# Substitutions in an antibody Fv against an SGNH/GDSL hydrolase

The target, an SGNH/GDSL hydrolase family protein from Enterobacterales: MEYIHSYLKGGSWFTLGDSITERGWYQPIVAENLGLAHWTNYGIGGTCIAQKNEHDNSAICLRYKTMGEDPDLITIWGGGNDFGFNFGSEGGTEIGDRNDKTSLTFYGAMDLLLTGVIKKYPLARVGFCCYDTRFNCAWS

The starting Fv: VH: QVQLVQSGAEVKKPGSSVKVSCKASGGSIDNVYISWVRQAPGQGLEWMGGISPVLEITNYAQKFQGRVTITADESTSTAYMELSSLRSEDTAVYYCARHDLLRGPSGGFDIWGQGTMVTVSS VL: DIQMTQSPSTLSASVGDRVTITCRASQSISSYLAWYQQKPGKAPKLLIYKASNLQSGVPSRFSGSGSGTEFTLTISSLQPDDFATYYCQQNYDAPYTFGGGTKVEIK

Modelled complex:
Amino acid sequence: MEYIHSYLKGGSWFTLGDSITERGWYQPIVAENLGLAHWTNYGIGGTCIAQKNEHDNSAICLRYKTMGEDPDLITIWGGGNDFGFNFGSEGGTEIGDRNDKTSLTFYGAMDLLLTGVIKKYPLARVGFCCYDTRFNCAWS
Amino acid sequence: QVQLVQSGAEVKKPGSSVKVSCKASGGSIDNVYISWVRQAPGQGLEWMGGISPVLEITNYAQKFQGRVTITADESTSTAYMELSSLRSEDTAVYYCARHDLLRGPSGGFDIWGQGTMVTVSS
Amino acid sequence: DIQMTQSPSTLSASVGDRVTITCRASQSISSYLAWYQQKPGKAPKLLIYKASNLQSGVPSRFSGSGSGTEFTLTISSLQPDDFATYYCQQNYDAPYTFGGGTKVEIK
Repeated sequence: MEYIHSYLKGGSWFTLGDSITERGWYQPIVAENLGLAHWTNYGIGGTCIAQKNEHDNSAICLRYKTMGEDPDLITIWGGGNDFGFNFGSEGGTEIGDRNDKTSLTFYGAMDLLLTGVIKKYPLARVGFCCYDTRFNCAWS
Repeated sequence: QVQLVQSGAEVKKPGSSVKVSCKASGGSIDNVYISWVRQAPGQGLEWMGGISPVLEITNYAQKFQGRVTITADESTSTAYMELSSLRSEDTAVYYCARHDLLRGPSGGFDIWGQGTMVTVSS
Repeated sequence: DIQMTQSPSTLSASVGDRVTITCRASQSISSYLAWYQQKPGKAPKLLIYKASNLQSGVPSRFSGSGSGTEFTLTISSLQPDDFATYYCQQNYDAPYTFGGGTKVEIK
């Protein structure tokens, strides 16, 4: 933590996620604790990591492509809407298989998202935050 | 100020194709989803499809699947809609409109082009 | 596809009247509903997004409410500039379908 904290001081932070991120509650606290100079909020409420269907243009696994340049830190907080209540009459997203490469399943979307973010931002630190692992394991 | 400027009116014969352009001025199409919406004379609004180059997606309404091709050129900030096998029922004003990807689809179509009249007559 | 049913199709009103237009979705769209105003020969203009949020530059006499399947647009005191056709649109899922429109005419 000490080395990473020193590296991030004065840095720029991108927050990608859903309503938890959009509301902006945690960013001021974390930025103060890490000494970050700036953050850009890429949270959009109600969005899933995976596409809900092939027409969904709001999925987190796609939206990292809209993020700007030169972050020092990227954090991704998602998965709640994939496994919880979703808008409309349909449930969350399809869980899929761990080897999936499609944005239409949770596993495929996770692979595309993490691979894509690392490739687009090779110098940034990347953190992923999801729900309790016991809860997520029951759903995976 | 971002504006969407469309190409001019067209008169076409049945069976031909039309390609309408939509150029973003005062901004780019980098963080937007460009939709195409048509309106036949005296009728309501009908969504045809849309594109986002940054998201690498293109969507088509099922009614137009196979007749409509939507493309974009990021270098000129221009989107295109091509409708083939034209019929008299395709006579309409064709609008391009956008929503901001950073706001999401729930932000609505906040900027519209001026419209392009396409008349299909024998 | 999500069907949007708008009522009434035509509404006659006088300046100063309170006007209410309704829009019903064939399935829940949460709050992902937009309202547009269109005048003859002009492109639609966004009034309300996400059911109740007023677009920048839109007069405060316009308001929206609702969630799930039922939504309303209200003009609290109709002005001469408000005689136009109004459309709802769901932004929940493509195809992003529109209501049939409500023409607001002078009484």

The site consisted mostly of target loop residues (Y42, I44 to T47 and Q51 to S58), with helices contributing E22, L62, R63, K65 and T66. Binder residues are labelled VH or VL and numbered sequentially along each chain. All structures and changes in binding were computed, not measured. Each variant was built on and compared with the reference, meaning the best design up to that point.

## 1. VH S28T; VL Y32W and Y92E

With S to T at VH position 28, Y to W at VL 32 and Y to E at VL 92, the binder was predicted to bind more strongly. This variant became the reference.

In CDR-L3, VL Y92 had only grazed target K52, whereas glutamate formed a salt bridge with it. VL Y32 had hydrogen-bonded to the backbone of target G45. Tryptophan instead lay against target G46, where the lack of a side chain lets a flat ring approach closely. Neither residue at VH 28 made lasting contact. The VL substitutions were the likelier contributors, though neither was tested alone.

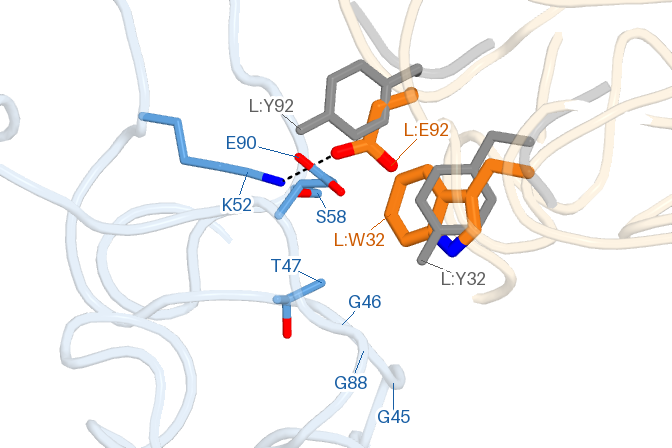
VL Y32W and Y92E near target G45, G46 and K52, with old side chains gray, new ones orange and target residues blue. These views use one predicted model apiece and draw its polar contacts as dashes; the discussion ignores those that don't recur across predictions.

## 2. VH H99G; VL W32Y and Y96F

In the variant with H to G at VH 99, W to Y at VL 32 and Y to F at VL 96, the predicted hold on the target was much weaker. The reference stood.

VH H99 and VL Y96 had both hydrogen-bonded to target N57, and neither glycine nor phenylalanine has a side chain able to do so. The complex could no longer be modelled reliably. Since VL Y32 had been accommodated in the starting design, I suspect the combined loss around target N57 mattered more.

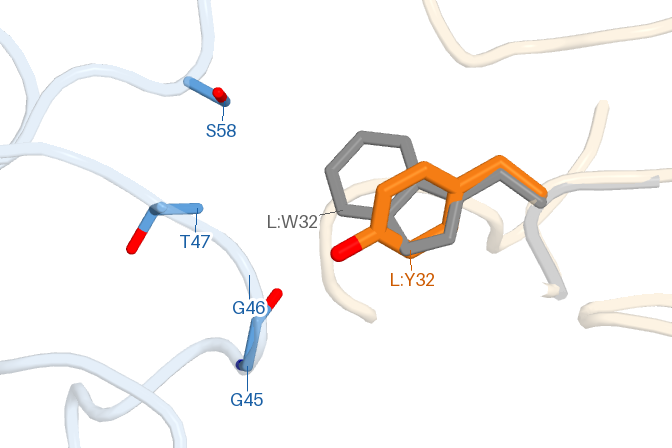
VL W32Y near target G45 and G46, with the variant laid onto the reference pose.

## 3. VH Y33S and G104L; VL Y96N

Introducing Y to S at VH 33, G to L at VH 104 and Y to N at VL 96 gave a predicted decline in binding, and the variant was dropped.

Serine scarcely reached target N57, which the VH Y33 ring had covered, and VL N96 lost the tyrosine's hydrogen bond to it. VH L104 lost the glycine's faint contact with target I44. Elsewhere, VH S52 gained a hydrogen bond to target N57, but the salt bridge from VH E56 to target K65 disappeared. Shortening both aromatics probably left target N57 less well enclosed.

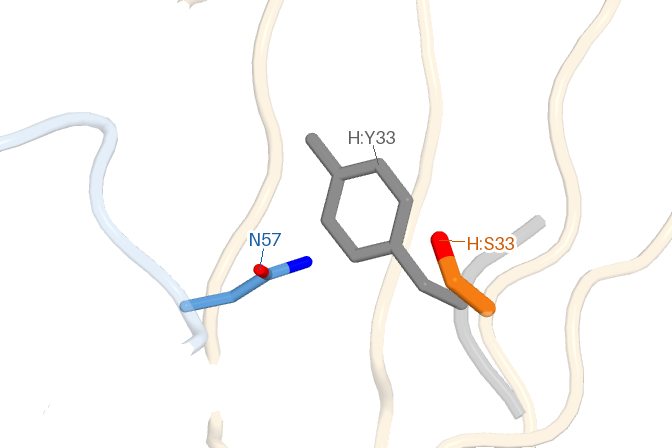
VH Y33S beside target N57.

## 4. VH L55I and N59H; VL D93E

After L to I at VH 55, N to H at VH 59 and D to E at VL 93, predicted binding deteriorated sharply. None was kept.

In CDR-H2, VH L55 had rested against target N57 and L62, and VH N59 had hydrogen-bonded to target H55. VL D93 had hydrogen-bonded to target N53. The substitutions look mild, but they moved a branch point, added a ring and lengthened a polar side chain. No dependable structure emerged to show which mattered.

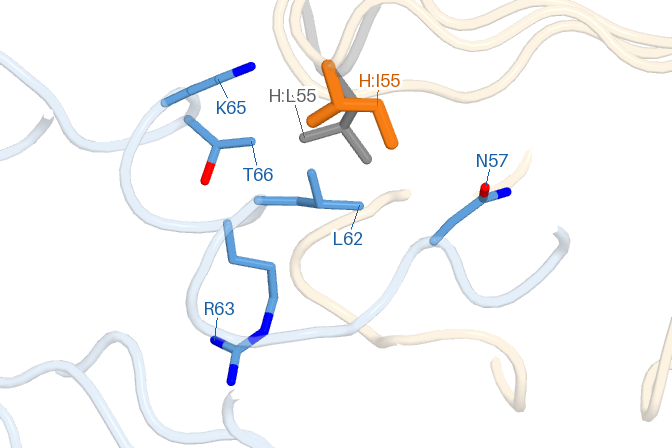
VH L55I near target N57 and L62.

## 5. VH L102F; VL S28W and S30T

Given L to F at VH 102, S to W at VL 28 and S to T at VL 30, the binder was expected to bind far less strongly, so the reference was retained.

In CDR-H3, VH F102 kept the leucine's contact with target Y42 and also reached target T66. VL W28 newly touched target F87, while VL 30 remained uninvolved. However, VH N31 lost both its contact with target T66 and its hydrogen bond to that residue's backbone. The phenyl ring may have displaced it, exchanging a well-placed polar interaction for bulk.

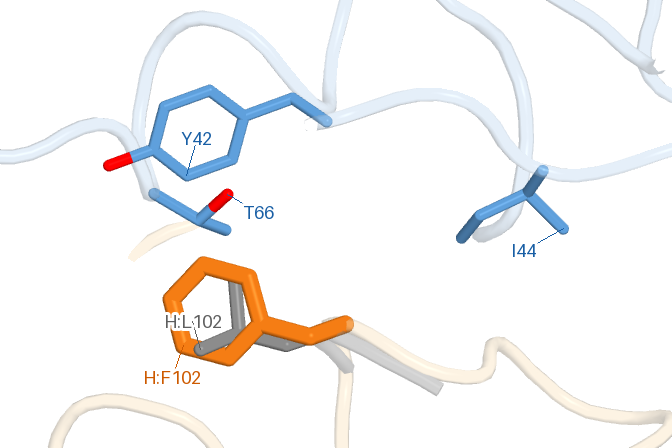
VH L102F near target Y42 and T66.

## 6. VH E56Q and L102I; VL S28A

With E to Q at VH 56, L to I at VH 102 and S to A at VL 28, the predicted hold was essentially unchanged. The reference stayed.

Neutral glutamine gave up the salt bridge to target K65 and only brushed it. VH I102 kept target Y42 and added T66, this time without dislodging VH N31. VL A28 came lightly against target G88, and VL W32 lost its contact with target G46. Either the lost interactions were modest or the gains offset them.

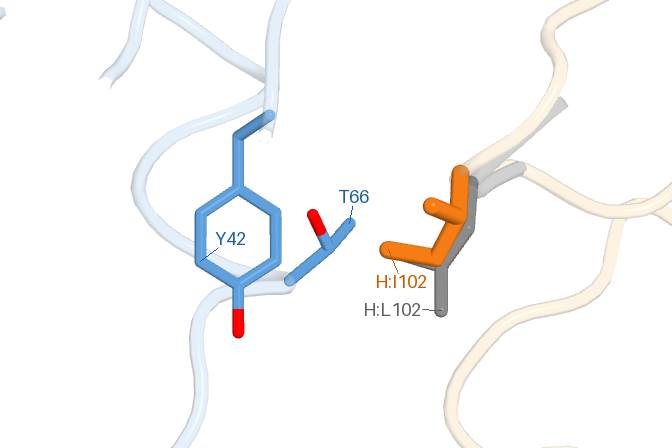
VH L102I near target Y42 and T66.

## 7. VH D30K, Y33F and I57L

Introducing D to K at VH 30, Y to F at VH 33 and I to L at VH 57 brought a predicted improvement in binding. All three were carried into the new reference.

VH F33 and L57 lay against target N57 as their predecessors had, so the tyrosine hydroxyl appeared dispensable. VH L101 now joined them there, and the hydrogen bond from VH N59 moved to the backbone of target H55. VH 30 had no persistent contact with either charge. A snugger fit around target N57 is plausible, although the contacts do not single out one substitution.

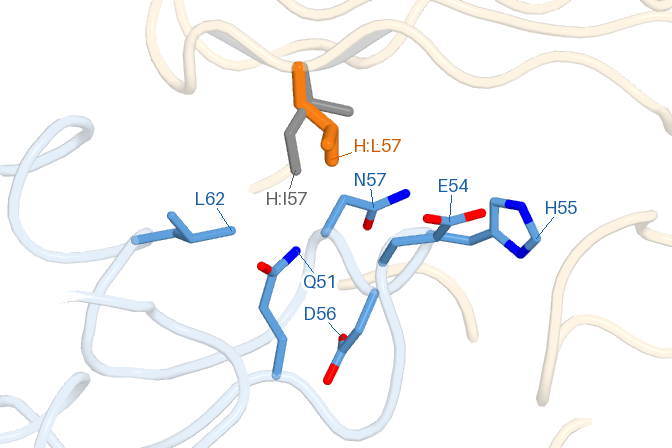
VH I57L near target H55, N57 and L62.

## 8. VH N31K and L55D; VL Y96F

Following N to K at VH 31, L to D at VH 55 and Y to F at VL 96, computed binding fell steeply, and the reference was kept.

The Fv could not be placed with confidence. Aspartate would put a charge where VH L55 had met the hydrophobic target L62, a likely desolvation cost. Lysine would struggle to reproduce the short hydrogen bond from VH N31 to the target T66 backbone, and VL F96 could not hydrogen-bond to target N57.

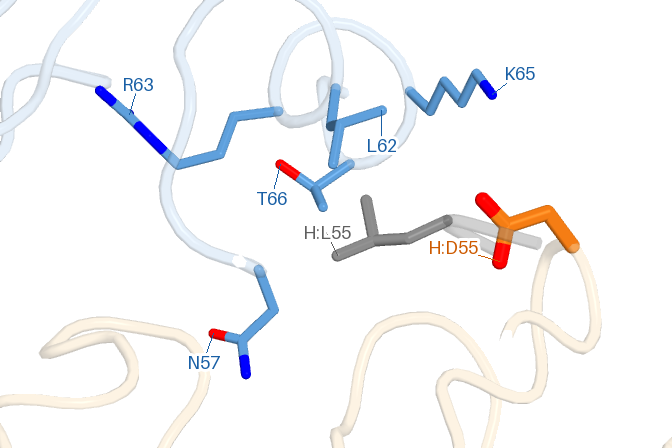
VH L55D near target N57 and L62, superposed on the reference pose.

## 9. VH N31E and V54W; VL A94S

Carrying N to E at VH 31, V to W at VH 54 and A to S at VL 94, the binder was predicted to bind much less strongly and was set aside.

Without a trustworthy structure, I can only argue from the old contacts. Glutamate lacks the amide with which VH N31 probably donated its hydrogen bond to the target T66 backbone. Tryptophan may have been too large where VH V54 sat against target K65, and serine added polarity where VL A94 touched target H55.

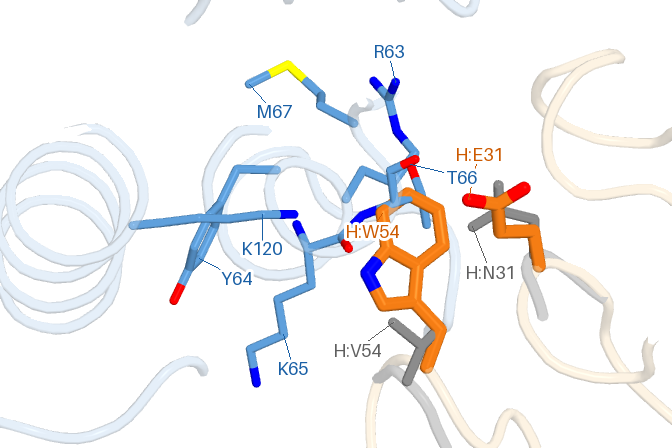
VH V54W and N31E near target K65 and T66, laid onto the reference pose.

## 10. VH L101N, R103G and G104Y

In the variant with L to N at VH 101, R to G at VH 103 and G to Y at VH 104, the modelled hold was far weaker. The reference remained.

VH L101 had bridged target N57 and T66, a nonpolar contact that asparagine would mimic poorly. VH R103 and G104 had only skimmed target I44, but moving a glycine can reshape CDR-H3. The binding mode became too uncertain to separate these effects.

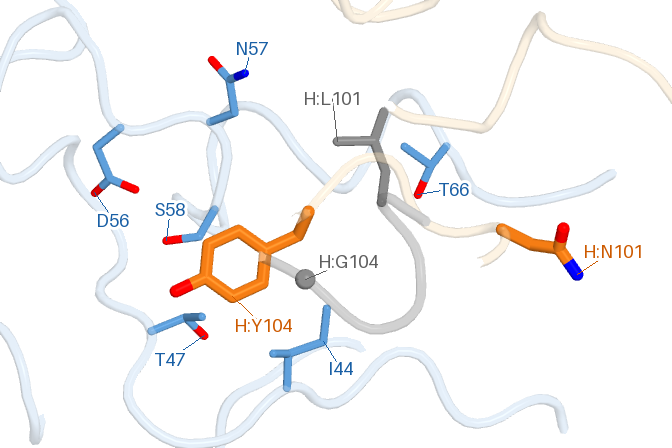
VH G104Y and L101N near target I44, N57 and T66.

## 11. VH N59D; VL K50R and Y96H

Introducing N to D at VH 59, K to R at VL 50 and Y to H at VL 96 produced no real shift in predicted binding, and none was adopted.

VH D59 stayed against target H55, hydrogen-bonding to its side chain instead of its backbone. VL R50 preserved the lysine's salt bridge to target E22. VL H96 lost the hydrogen bond to target N57, and VH L101 also withdrew from that residue. The VL Y96 hydrogen bond was therefore not indispensable, at least in this combination.

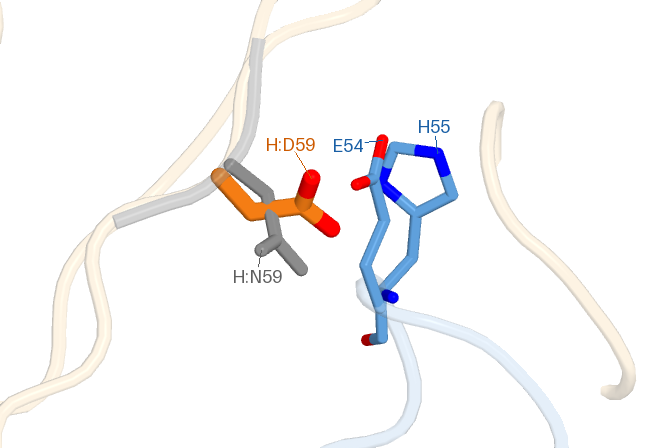
VH N59D beside target E54 and H55.

## 12. VH V54M and L102W; VL Y96M

After V to M at VH 54, L to W at VH 102 and Y to M at VL 96, predicted binding deteriorated greatly. The variant was discarded.

No credible arrangement of the complex was found. Both VH substitutions enlarged side chains already in contact, with target K65 and Y42 respectively, so crowding is a reasonable guess. Methionine at VL 96 removed both the ring and the hydroxyl beside target N57.

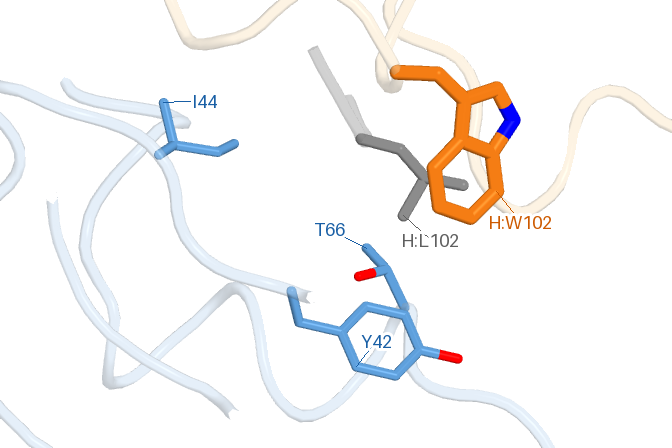
VH L102W near target Y42 and T66, superposed on the reference pose.

## 13. VH L55R; VL A94D and Y96F

With L to R at VH 55, A to D at VL 94 and Y to F at VL 96, the binder was expected to bind far less strongly. The reference held.

Charges replaced nonpolar contacts with target L62 and H55, and the arginine would also lie near the like-charged target R63 and K65. The VL 96 hydroxyl was again missing. These were inferred costs, as the variant's placement was unreliable.

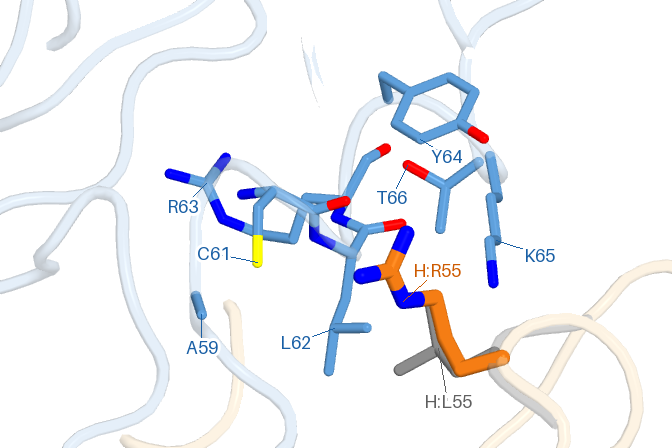
VH L55R near target L62, R63 and K65, laid onto the reference pose.

## 14. VH N31F and L102M; VL K50S

In the variant with N to F at VH 31, L to M at VH 102 and K to S at VL 50, the predicted hold was much weaker, leaving the reference in place.

Phenylalanine could not replace the hydrogen bond to the target T66 backbone, nor serine the salt bridge to target E22. Methionine offered target Y42 a longer, more flexible partner. The model settled on no convincing complex, so the causes could not be separated.

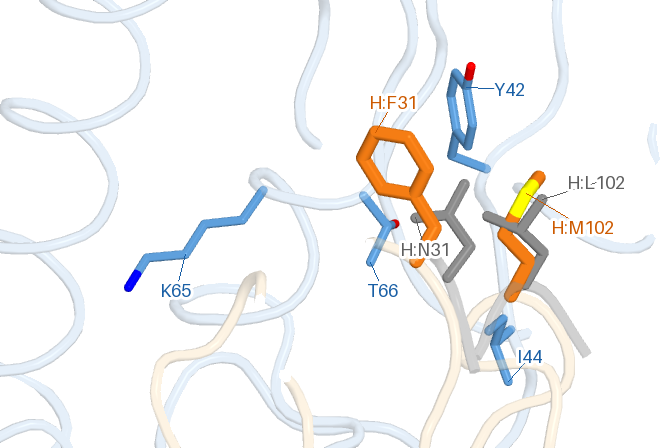
VH L102M and N31F near target Y42, K65 and T66.

## What this target wants

The best design overall was variant 7: VH: QVQLVQSGAEVKKPGSSVKVSCKASGGTIKNVFISWVRQAPGQGLEWMGGISPVLELTNYAQKFQGRVTITADESTSTAYMELSSLRSEDTAVYYCARHDLLRGPSGGFDIWGQGTMVTVSS VL: DIQMTQSPSTLSASVGDRVTITCRASQSISSWLAWYQQKPGKAPKLLIYKASNLQSGVPSRFSGSGSGTEFTLTISSLQPDDFATYYCQQNEDAPYTFGGGTKVEIK

It combined VH S28T, D30K, Y33F and I57L with VL Y32W and Y92E. It was predicted to bind far better than the starting Fv, with moderate confidence in the interface.

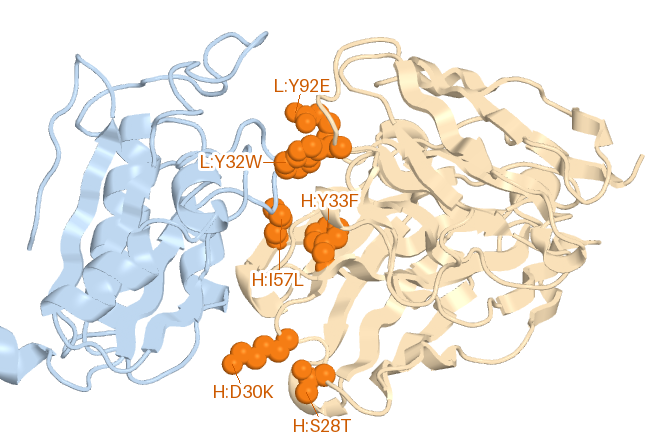
The final complex, with the target pale blue, the binder pale orange and side chains that differ from the start as orange spheres.

Because substitutions always came in threes, preferences at single positions remain inferences. Above all, the predictions favored enclosing target N57 with an aromatic ring at VH 33 and leucines at VH 55, 57 and 101, with hydrogen bonds from VH H99 and VL Y96. Histidine at VL 96 was tolerated in one combination.

Along target Y42, K65 and T66, they favored asparagine at VH 31, a compact valine at VH 54 and leucine or isoleucine at VH 102. Target H55 suited asparagine or aspartate at VH 59 and alanine at VL 94, while target N53 was met by VL D93. The favored design also set VL W32 against target G46 and paired opposite charges: VL E92 with target K52, a basic VL 50 with target E22 and, less critically, VH E56 with target K65.

The predictions argued against variants that replaced VH N31 or L55, lengthened or enlarged VH 54 or 102, put charge into nonpolar contacts, or stripped several partners from target N57 at once.